Interviewer: The target is alpha-D-ribose 1-methylphosphonate 5-triphosphate synthase subunit PhnH, from Desulfovibrionaceae.

Target sequence: MTAGNERYPAHDNQRIFRAILLTMSQPGSVTALGNWPNPPENLHPAAAAVCLTLVDMDTPLWIGKNTPNDIQTYLRFHCGCPVVRKQDRGAFGLILDGNDLPDLSEFNMGDIEYPDRSATLIIQVKDIQVGSGVLLTGPGINGQVQIGIEGLDTSFWQFLQHNNRQFPLGVDVILATQTEIVSLPRTVQVGI

Starting minibinder: RRIKIIVVDIEDNDEEFEKKYEELLKIYGDISEIYVSRFEDNILVTIILKSGSIIIYIFVYSR

Computed backbone of the complex, before any changes:
Amino acid sequence: MTAGNERYPAHDNQRIFRAILLTMSQPGSVTALGNWPNPPENLHPAAAAVCLTLVDMDTPLWIGKNTPNDIQTYLRFHCGCPVVRKQDRGAFGLILDGNDLPDLSEFNMGDIEYPDRSATLIIQVKDIQVGSGVLLTGPGINGQVQIGIEGLDTSFWQFLQHNNRQFPLGVDVILATQTEIVSLPRTVQVGI
Amino acid sequence: RRIKIIVVDIEDNDEEFEKKYEELLKIYGDISEIYVSRFEDNILVTIILKSGSIIIYIFVYSR
């Protein structure tokens, strides 16, 4: 438990953690995380909330080389995590601009014996719209759902199809607007 | 240490959960604690390794 730690109130950590679990168990569902925390300007509060909940001193975080220094300092201070520049060394990856994706295939996809060693990717996007866009199916989705993402390079969906074909290997993705998240774990099937 | 969430599909029968649960026990040779609980309508298996890493499997029923 992290209650009484200089990092965060325990209630906010539990709330954010449960929200992440919910979106992972119901891919394509959108959940608002509220107005906590207060990160530097170009780090979305929702992405910061996910990082502060999941990332710690034992989980290296990959961030792009052009990431503003105040964001790096914020994450090192509040998560206590190592920051790495090689994608395959990150337990997590934070991508600040969904229209400027690195080669997502270079992240750690895990292995057959330890699928939990794959990366979790947190990608900042502008907006999430349910009811239109790409078709999602798979575990946790009742029938099908459509989701449209503003601020995300469309090549992402081709990657996600490839990602699912590698099951049980693959990465898990969390998309974050300023205030909302949606999760796209490796079990998600994309109809394009 | 690491908190990792993994979604796994299962068919809605007790035999399939037990089979996948036993596979998890074989994967992780260094389990310190393991908990089975429910989250929403899904089965949640929380594995705490001796290293302190936490792996959470969400077993989601396929249709």
């Amino acid at each position: 438990m992290t209650a009484g730690n200089e990092r965060y109130p325990a209630h906010d950590n539990q709330r954010i953690f449960r929200a992440i679990l919910l979106t992972m168990s119901q891919p394509g569902s959108v959940t608002a995380l509220g107005n906590w925390p207060n990160p530097p300007e170009n780090l979305h509060p929702a992405a910061a909330a996910v990082c502060l909940t999941l990332v710690d001193m034992d989980t290296p975080l990959w961030i792009g080389k052009n990431t503003p220094n105040d964001i790096q300092t914020y994450l090192r201070f509040h998560c206590g995590c190592p920051v790495v520049r090689k994608q395959d060394r990150g337990a997590f990856g934070l991508i600040l601009d969904g229209n400027d994706l690195p080669d997502l295939s270079e992240f750690n996809m895990g292995d057959i014996e330890y699928p939990d060693r794959s990366a979790t990717l947190i990608i900042q996007v502008k907006d999430i719209q349910v009811g239109s866009g790409v078709l999602l199916t798979g575990p946790g989705i009742n029938g099908q759902v459509q989701i449209g993402i503003e601020g995300l390079d469309t090549s992402f969906w081709q990657f996600l199809q490839h990602n699912n074909r590698q099951f049980p290997l693959g990465v898990d993705v969390i998309l974050a607007t300023q205030t909302e998240i949606v999760s796209l774990p490796r079990t998600v099937q994309v109809g394009i | 240490r690491r908190i990792k969430i993994i979604v796994v599909d299962i068919e809605d029968n007790d035999e399939e959960f037990e089979k996948k649960y036993e596979e998890l026990l074989k994967i992780y040779g260094d389990i310190s604690e393991i908990y089975v609980s429910r989250f929403e309508d899904n089965i949640l298996v929380t594995i705490i390794l001796k290293s302190g890493s936490i792996i959470i499997y969400i077993f989601v029923y396929s249709r």

All structures and outcomes here are a model's predictions, unverified by measurement. What does the binder mutation Val7→His do?

Designer: Predicted affinity is lower. Val7, on strand 1, rests against the target's Met24, Pro185 and Thr187. Histidine trades Met24 for Pro139, and its polar ring probably suits this largely nonpolar patch less well. Valine stays.

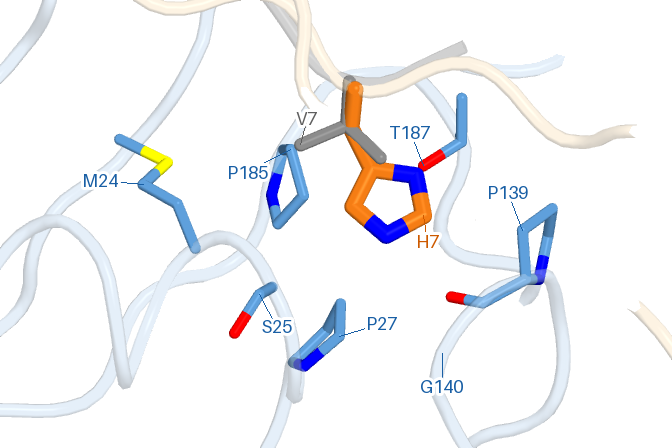
Val7→His near Met24, Pro139, Pro185 and Thr187, with the old side chain gray, the new one orange and target residues blue. Dashes in these pictures mark polar contacts in a single prediction; the text follows the consensus of the predictions, so the two can differ.

Interviewer: What about Phe39→Met/Glu40→Lys/Ile55→Val/Arg63→Lys?

Designer: It underperforms the start in silico. Loop residues 39 and 40 let go of target Leu22, and 39 also leaves Leu21, while Val55 still meets target Asp116. Lost loop packing may contribute, but no mutation is isolated.

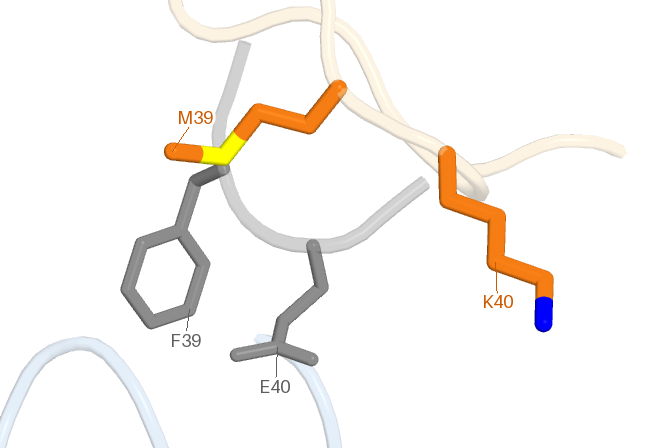
Phe39→Met/Glu40→Lys, with the old binder overlaid on the new pose and no target residue near enough to draw.

Interviewer: And Arg2→Leu/Lys4→Met/Tyr28→Arg/Ile55→Met?

Designer: A predicted loss, with no reliable placement of the binder. Originally, Lys4 on strand 1 pairs with target Asp172 and hydrogen-bonds to Ser118, Ala119 and Thr120. Methionine cannot replace those interactions, which is one possible cause.

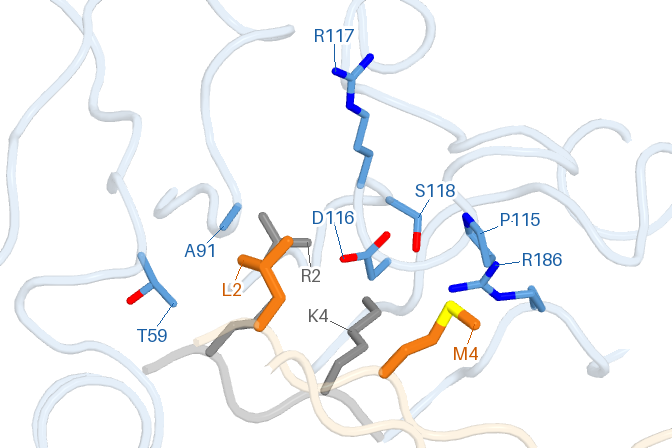
Lys4→Met/Arg2→Leu near target Thr59, Asp116 and Ser118.

Interviewer: How does Asp9→Ala fare?

Designer: Predicted affinity is about level, so the start remains the best design so far. Either side chain lies against target Pro139, suggesting that this strand 1 position does not need its charge.

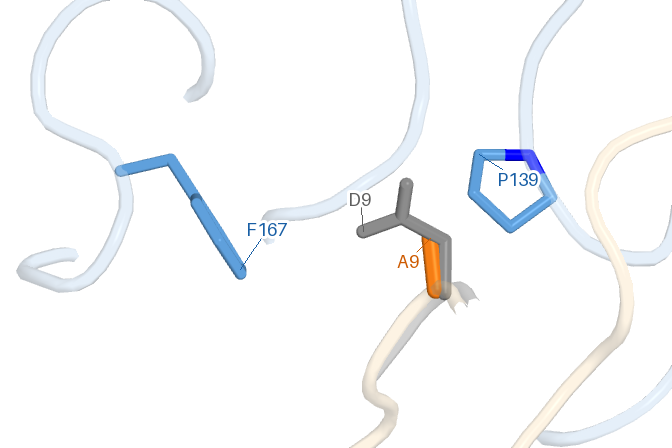
Asp9→Ala beside target Pro139 and Phe167.

Interviewer: What about Arg1→Lys/Arg2→Tyr/Lys4→Arg/Phe39→Tyr?

Designer: It is predicted to bind worse, and its pose is uncertain. Positions 1 and 4, previously paired with target Asp58 and Asp172, stay positive, so preserving those charges seems insufficient in this combination.

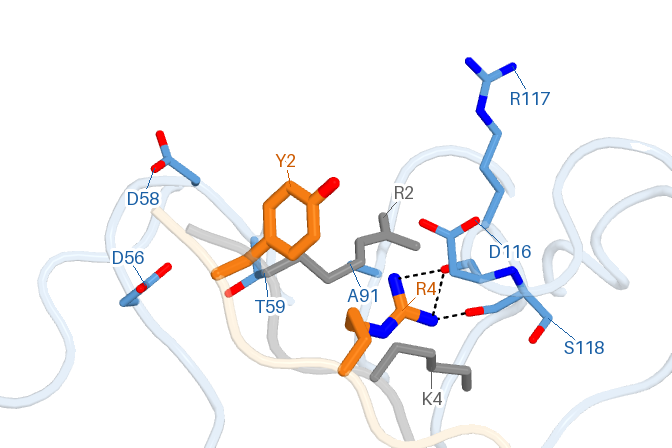
Lys4→Arg/Arg2→Tyr near target Asp58, Thr59 and Asp116.

Interviewer: And Arg1→Glu/Lys4→Glu/Tyr28→His/Phe39→Glu?

Designer: A large predicted loss, with no dependable pose. Glutamates at 1 and 4 would face the target's Asp58 and Asp172, plausibly turning attraction into repulsion, though the other mutations may contribute.

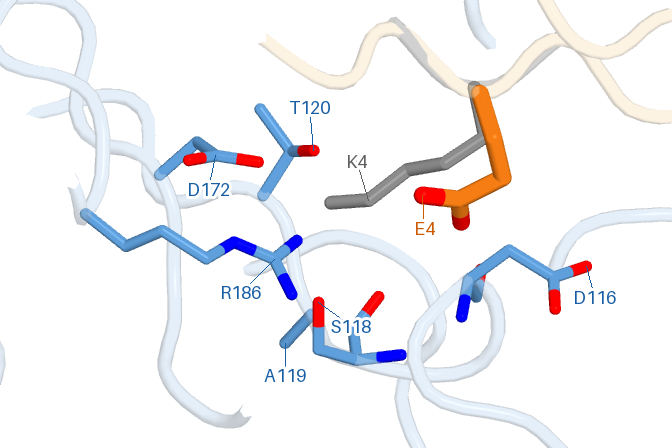
Lys4→Glu among target Asp116, Thr120, Asp172 and Arg186.

Interviewer: What does Ile6→Leu/Asp9→Pro do?

Designer: Predicted affinity is much higher, making this the best design so far. Leu6 keeps the contact with target Asp116 and adds Pro115. Pro9 extends from target Pro139 to Phe167 and Thr187. Both broaden strand 1's nonpolar packing, a likely explanation, but neither can be credited alone.

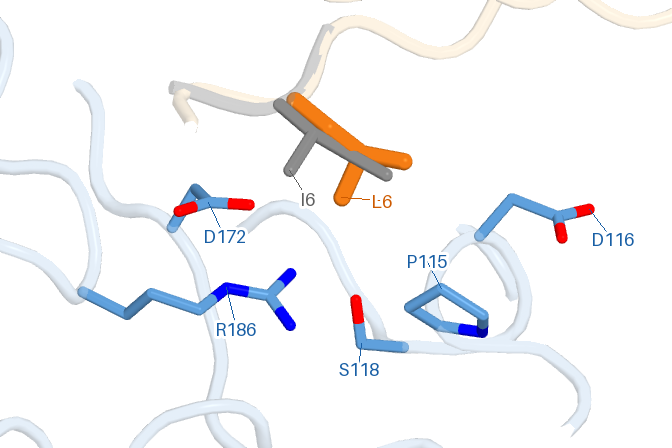
Ile6→Leu beside target Pro115 and Asp116.

Interviewer: On that design, what about Val60→Ala?

Designer: A predicted gain, and it carries forward. This strand 4 position still touches target Pro139, while the binder's Phe39 and Asn42 now reach target Ser25, and its Val7 meets target Thr187. The smaller side chain may let the binder settle closer.

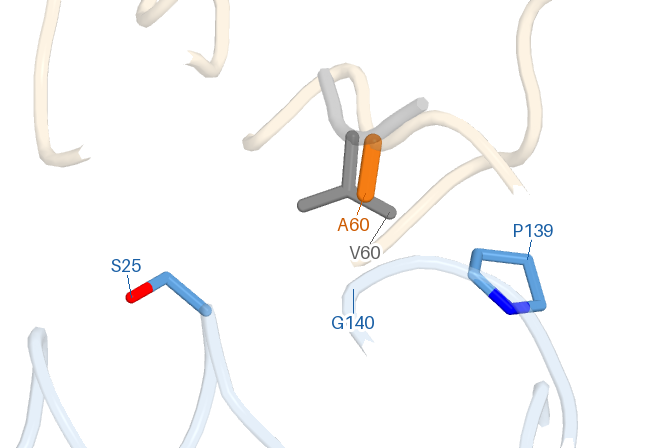
Val60→Ala near target Ser25, Pro139 and Gly140.

Interviewer: And Leu24→Val/Ser53→Ala?

Designer: The pair is predicted to be tolerated, without benefit, and is not kept. Neither position, on helix 1 and strand 4 respectively, has a lasting target contact before or after.

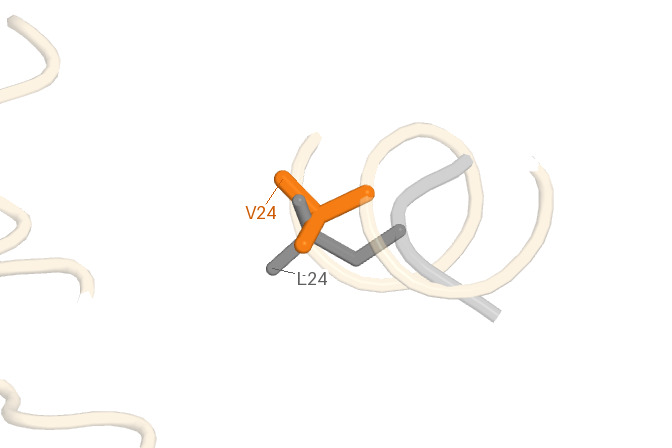
Leu24→Val, with no target residue near enough to draw.

Interviewer: How about Arg1→Gly/Ser62→Asn?

Designer: Predicted affinity hardly moves, so neither is adopted. Gly1 keeps a backbone hydrogen bond to target Asp58 but loses that to Asp56. Near the binder's other end, Asn62 lies against target Pro139, which serine only grazes.

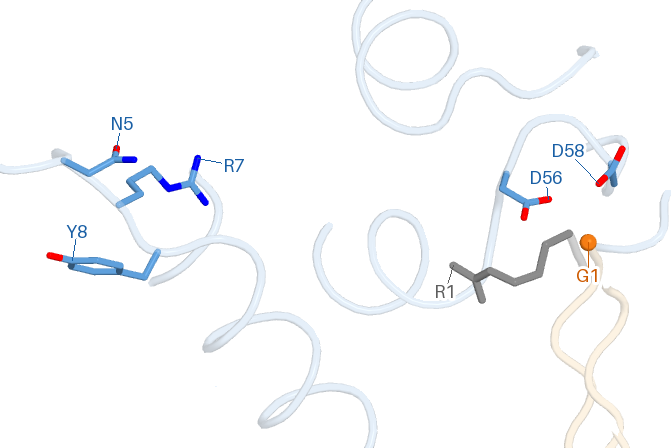
Arg1→Gly near target Asp56 and Asp58.

Interviewer: And Ser62→Asn alone?

Designer: It performs about the same in silico and is set aside. Here asparagine, like serine, only brushes target Gly138 and Pro139.

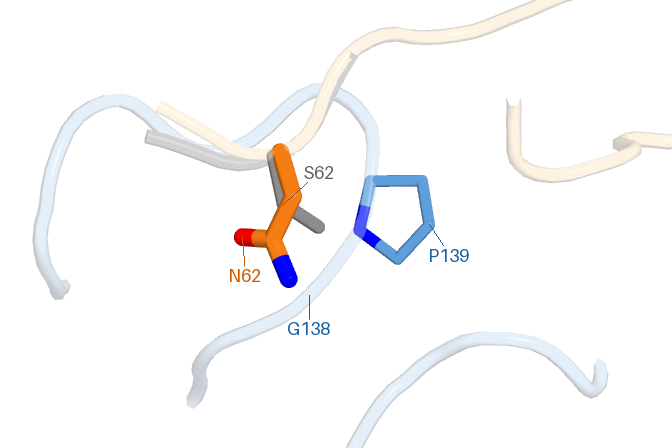
Ser62→Asn beside target Gly138 and Pro139.

Interviewer: And Arg1→Gly alone?

Designer: Predicted binding is essentially unchanged, and Arg1 stays. The backbone hydrogen bonds to target Asp56 and Asp58 survive, suggesting that the arginine side chain is dispensable.

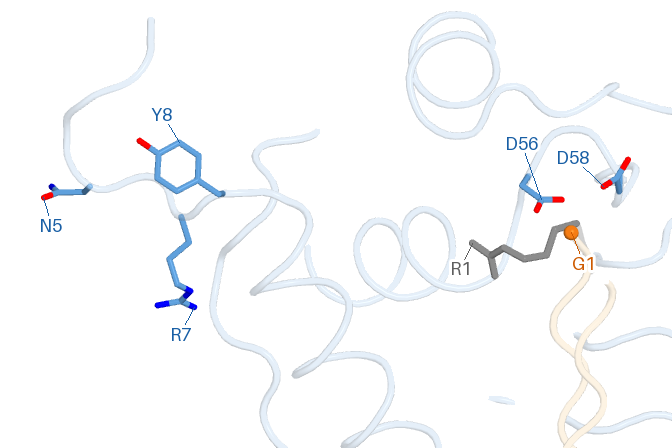
Arg1→Gly with target Tyr8, Asp56 and Asp58.

Interviewer: What about Ile3→Ala/Ile27→Val/Tyr28→Leu/Ser62→Arg?

Designer: This step is predicted to be severely damaging. Position 3, on strand 1, swaps target Leu54 for Phe17, and position 27 swaps target Tyr114 for Ile112. Target Asp116 loses both Tyr28's hydrogen bond and Leu6's packing. Shrinking a hydrophobic anchor and removing the tyrosine hydroxyl could each matter.

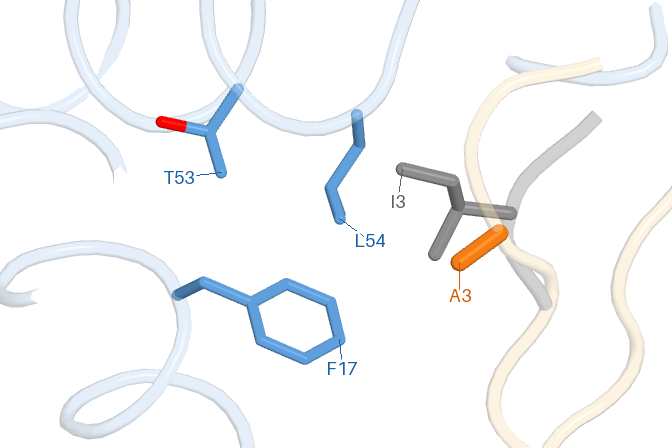
Ile3→Ala near target Phe17, Thr53 and Leu54.

Interviewer: What about Leu24→Val/Phe39→Ala/Ile56→Thr/Ser62→Asn?

Designer: It outperforms the best design so far in silico, and all four carry forward. Ala39 gives up target Leu21, Leu22 and Ser25. Position 56, on strand 4, shifts from target Phe17 to Leu21, and Asn62 meets target Pro139. Meanwhile the binder's Arg2, Ile3 and Ile5 gain the target's Asp116, Phe17 and Ile20, respectively, although Lys4 loses its salt bridge to target Asp172. Smaller side chains may let strand 1 seat better, but the credit belongs to the set.

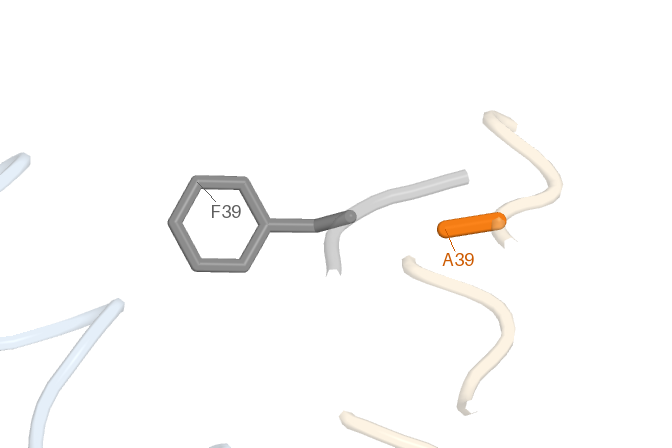
Phe39→Ala, with the old binder overlaid on the new pose and no target residue near enough to draw.

Interviewer: From there, how does Ile3→Val/Ile5→Lys/Thr56→Phe/Ala60→Phe fare?

Designer: Predicted affinity is far lower, and the binder has no trustworthy placement. Ile5 normally nestles among target Phe17, Ile20, Leu21 and Met24, where burying a lysine would probably be costly. The new phenylalanines may also crowd the interface.

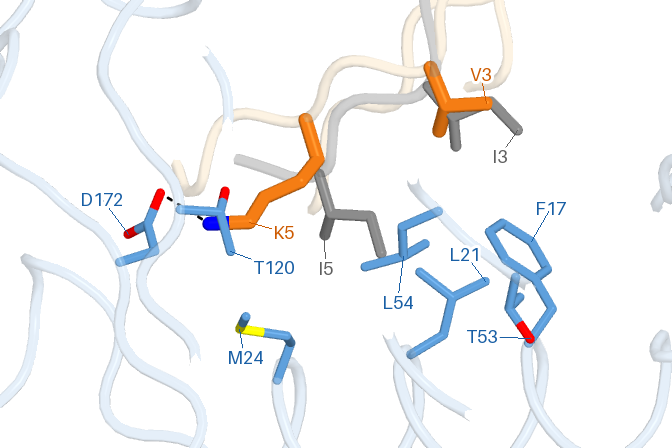
Ile5→Lys/Ile3→Val near target Phe17, Leu21, Met24 and Leu54.

Interviewer: And Arg1→Pro/Pro9→Lys/Ala60→Leu/Arg63→His?

Designer: It is predicted to bind much worse. Pro1 loses the bonds to target Asp56 and Asp58, while Lys9 retains target Pro139 and Phe167. Leu60 touches more of the target, but Tyr61 loses its backbone hydrogen bond with target Gly140, and Asn62 leaves target Pro139. Bulk at 60 may pry those neighbours away.

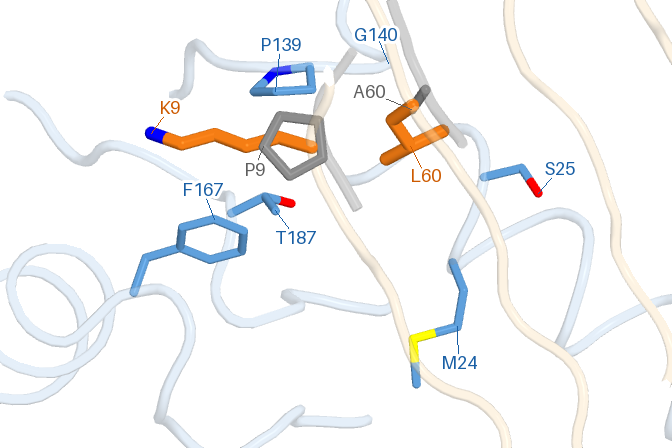
Ala60→Leu/Pro9→Lys near target Ser25, Pro139, Gly140 and Phe167.

Interviewer: What about Thr56→Val/Tyr57→Lys/Ile58→Phe/Asn62→Leu?

Designer: This step underperforms badly in silico. Ile58, on strand 4, fits against target Leu21, Met24 and Ser25, where a ring may be too large. The new pose is too uncertain for contacts to settle the cause.

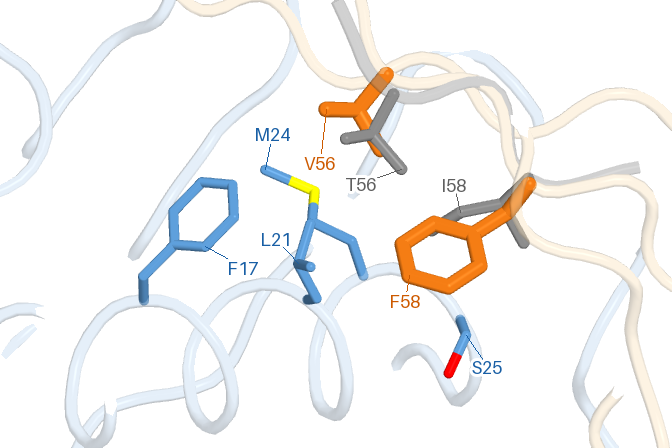
Ile58→Phe/Thr56→Val near target Phe17, Leu21, Met24 and Ser25.

Interviewer: And Ile58→Tyr/Ala60→Met?

Designer: The predicted loss is large. Tyr58 hydrogen-bonds to the backbone of target Leu21 but gives up Met24, while Met60 adds target Ser25. Again the binder's Tyr61 and Asn62 lose their hold on target Gly140 and Pro139, consistent with too much bulk beneath strand 4.

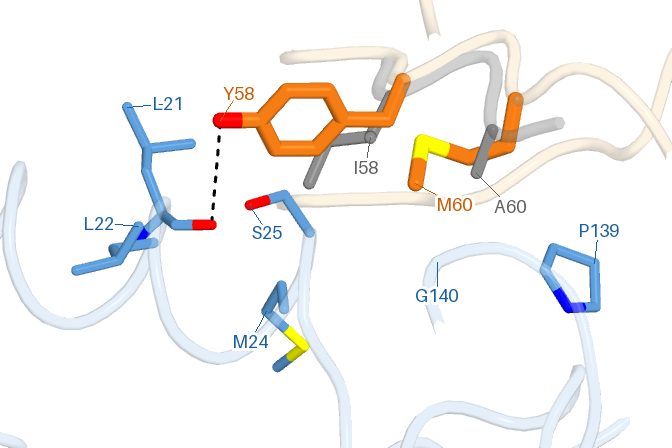
Ile58→Tyr/Ala60→Met near target Leu21, Met24, Ser25 and Pro139.

Interviewer: Which design comes out best overall?

Designer: The one carrying Ile6→Leu/Asp9→Pro/Leu24→Val/Phe39→Ala/Ile56→Thr/Val60→Ala/Ser62→Asn. It is predicted to bind far better than the start, with a confidently modelled interface.

Final sequence: RRIKILVVPIEDNDEEFEKKYEEVLKIYGDISEIYVSRAEDNILVTIILKSGSIITYIFAYNR

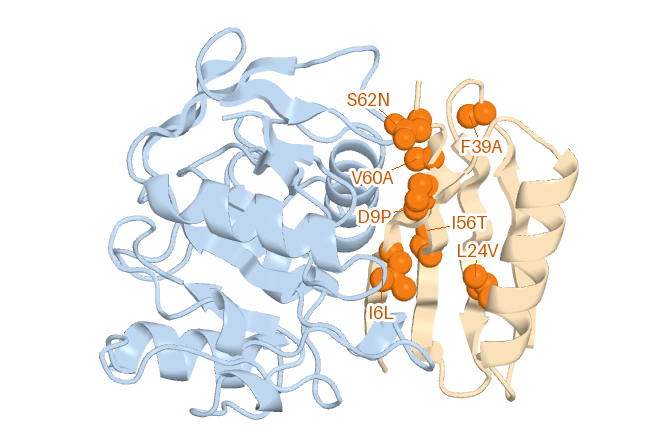
The final complex, with the target pale blue, the binder pale orange and side chains that differ from the start as orange spheres.

Interviewer: What does this target want from a binder?

Designer: The predictions favor an interface carried by strands 1 and 4. Aliphatic Ile3, Ile5, Val7 and Ile58 cover the target's hydrophobic surface around Phe17, Leu21 and Met24. Leu6 and Pro9, together the largest predicted gain, extend the packing to target Pro115 and Phe167. Lys4 supplies hydrogen bonds to target Ser118 and Thr120, as Tyr28 does to target Asp116, though neither is varied alone. Position 60 is favored small, apparently leaving room for the backbone to pair with target Gly140.

The predictions tolerate glycine at binder position 1 and disfavor histidine at 7. On the weaker evidence of combined mutations, they also argue against acids at 1 and 4, a charge at 5, and bulkier side chains at 58 and 60.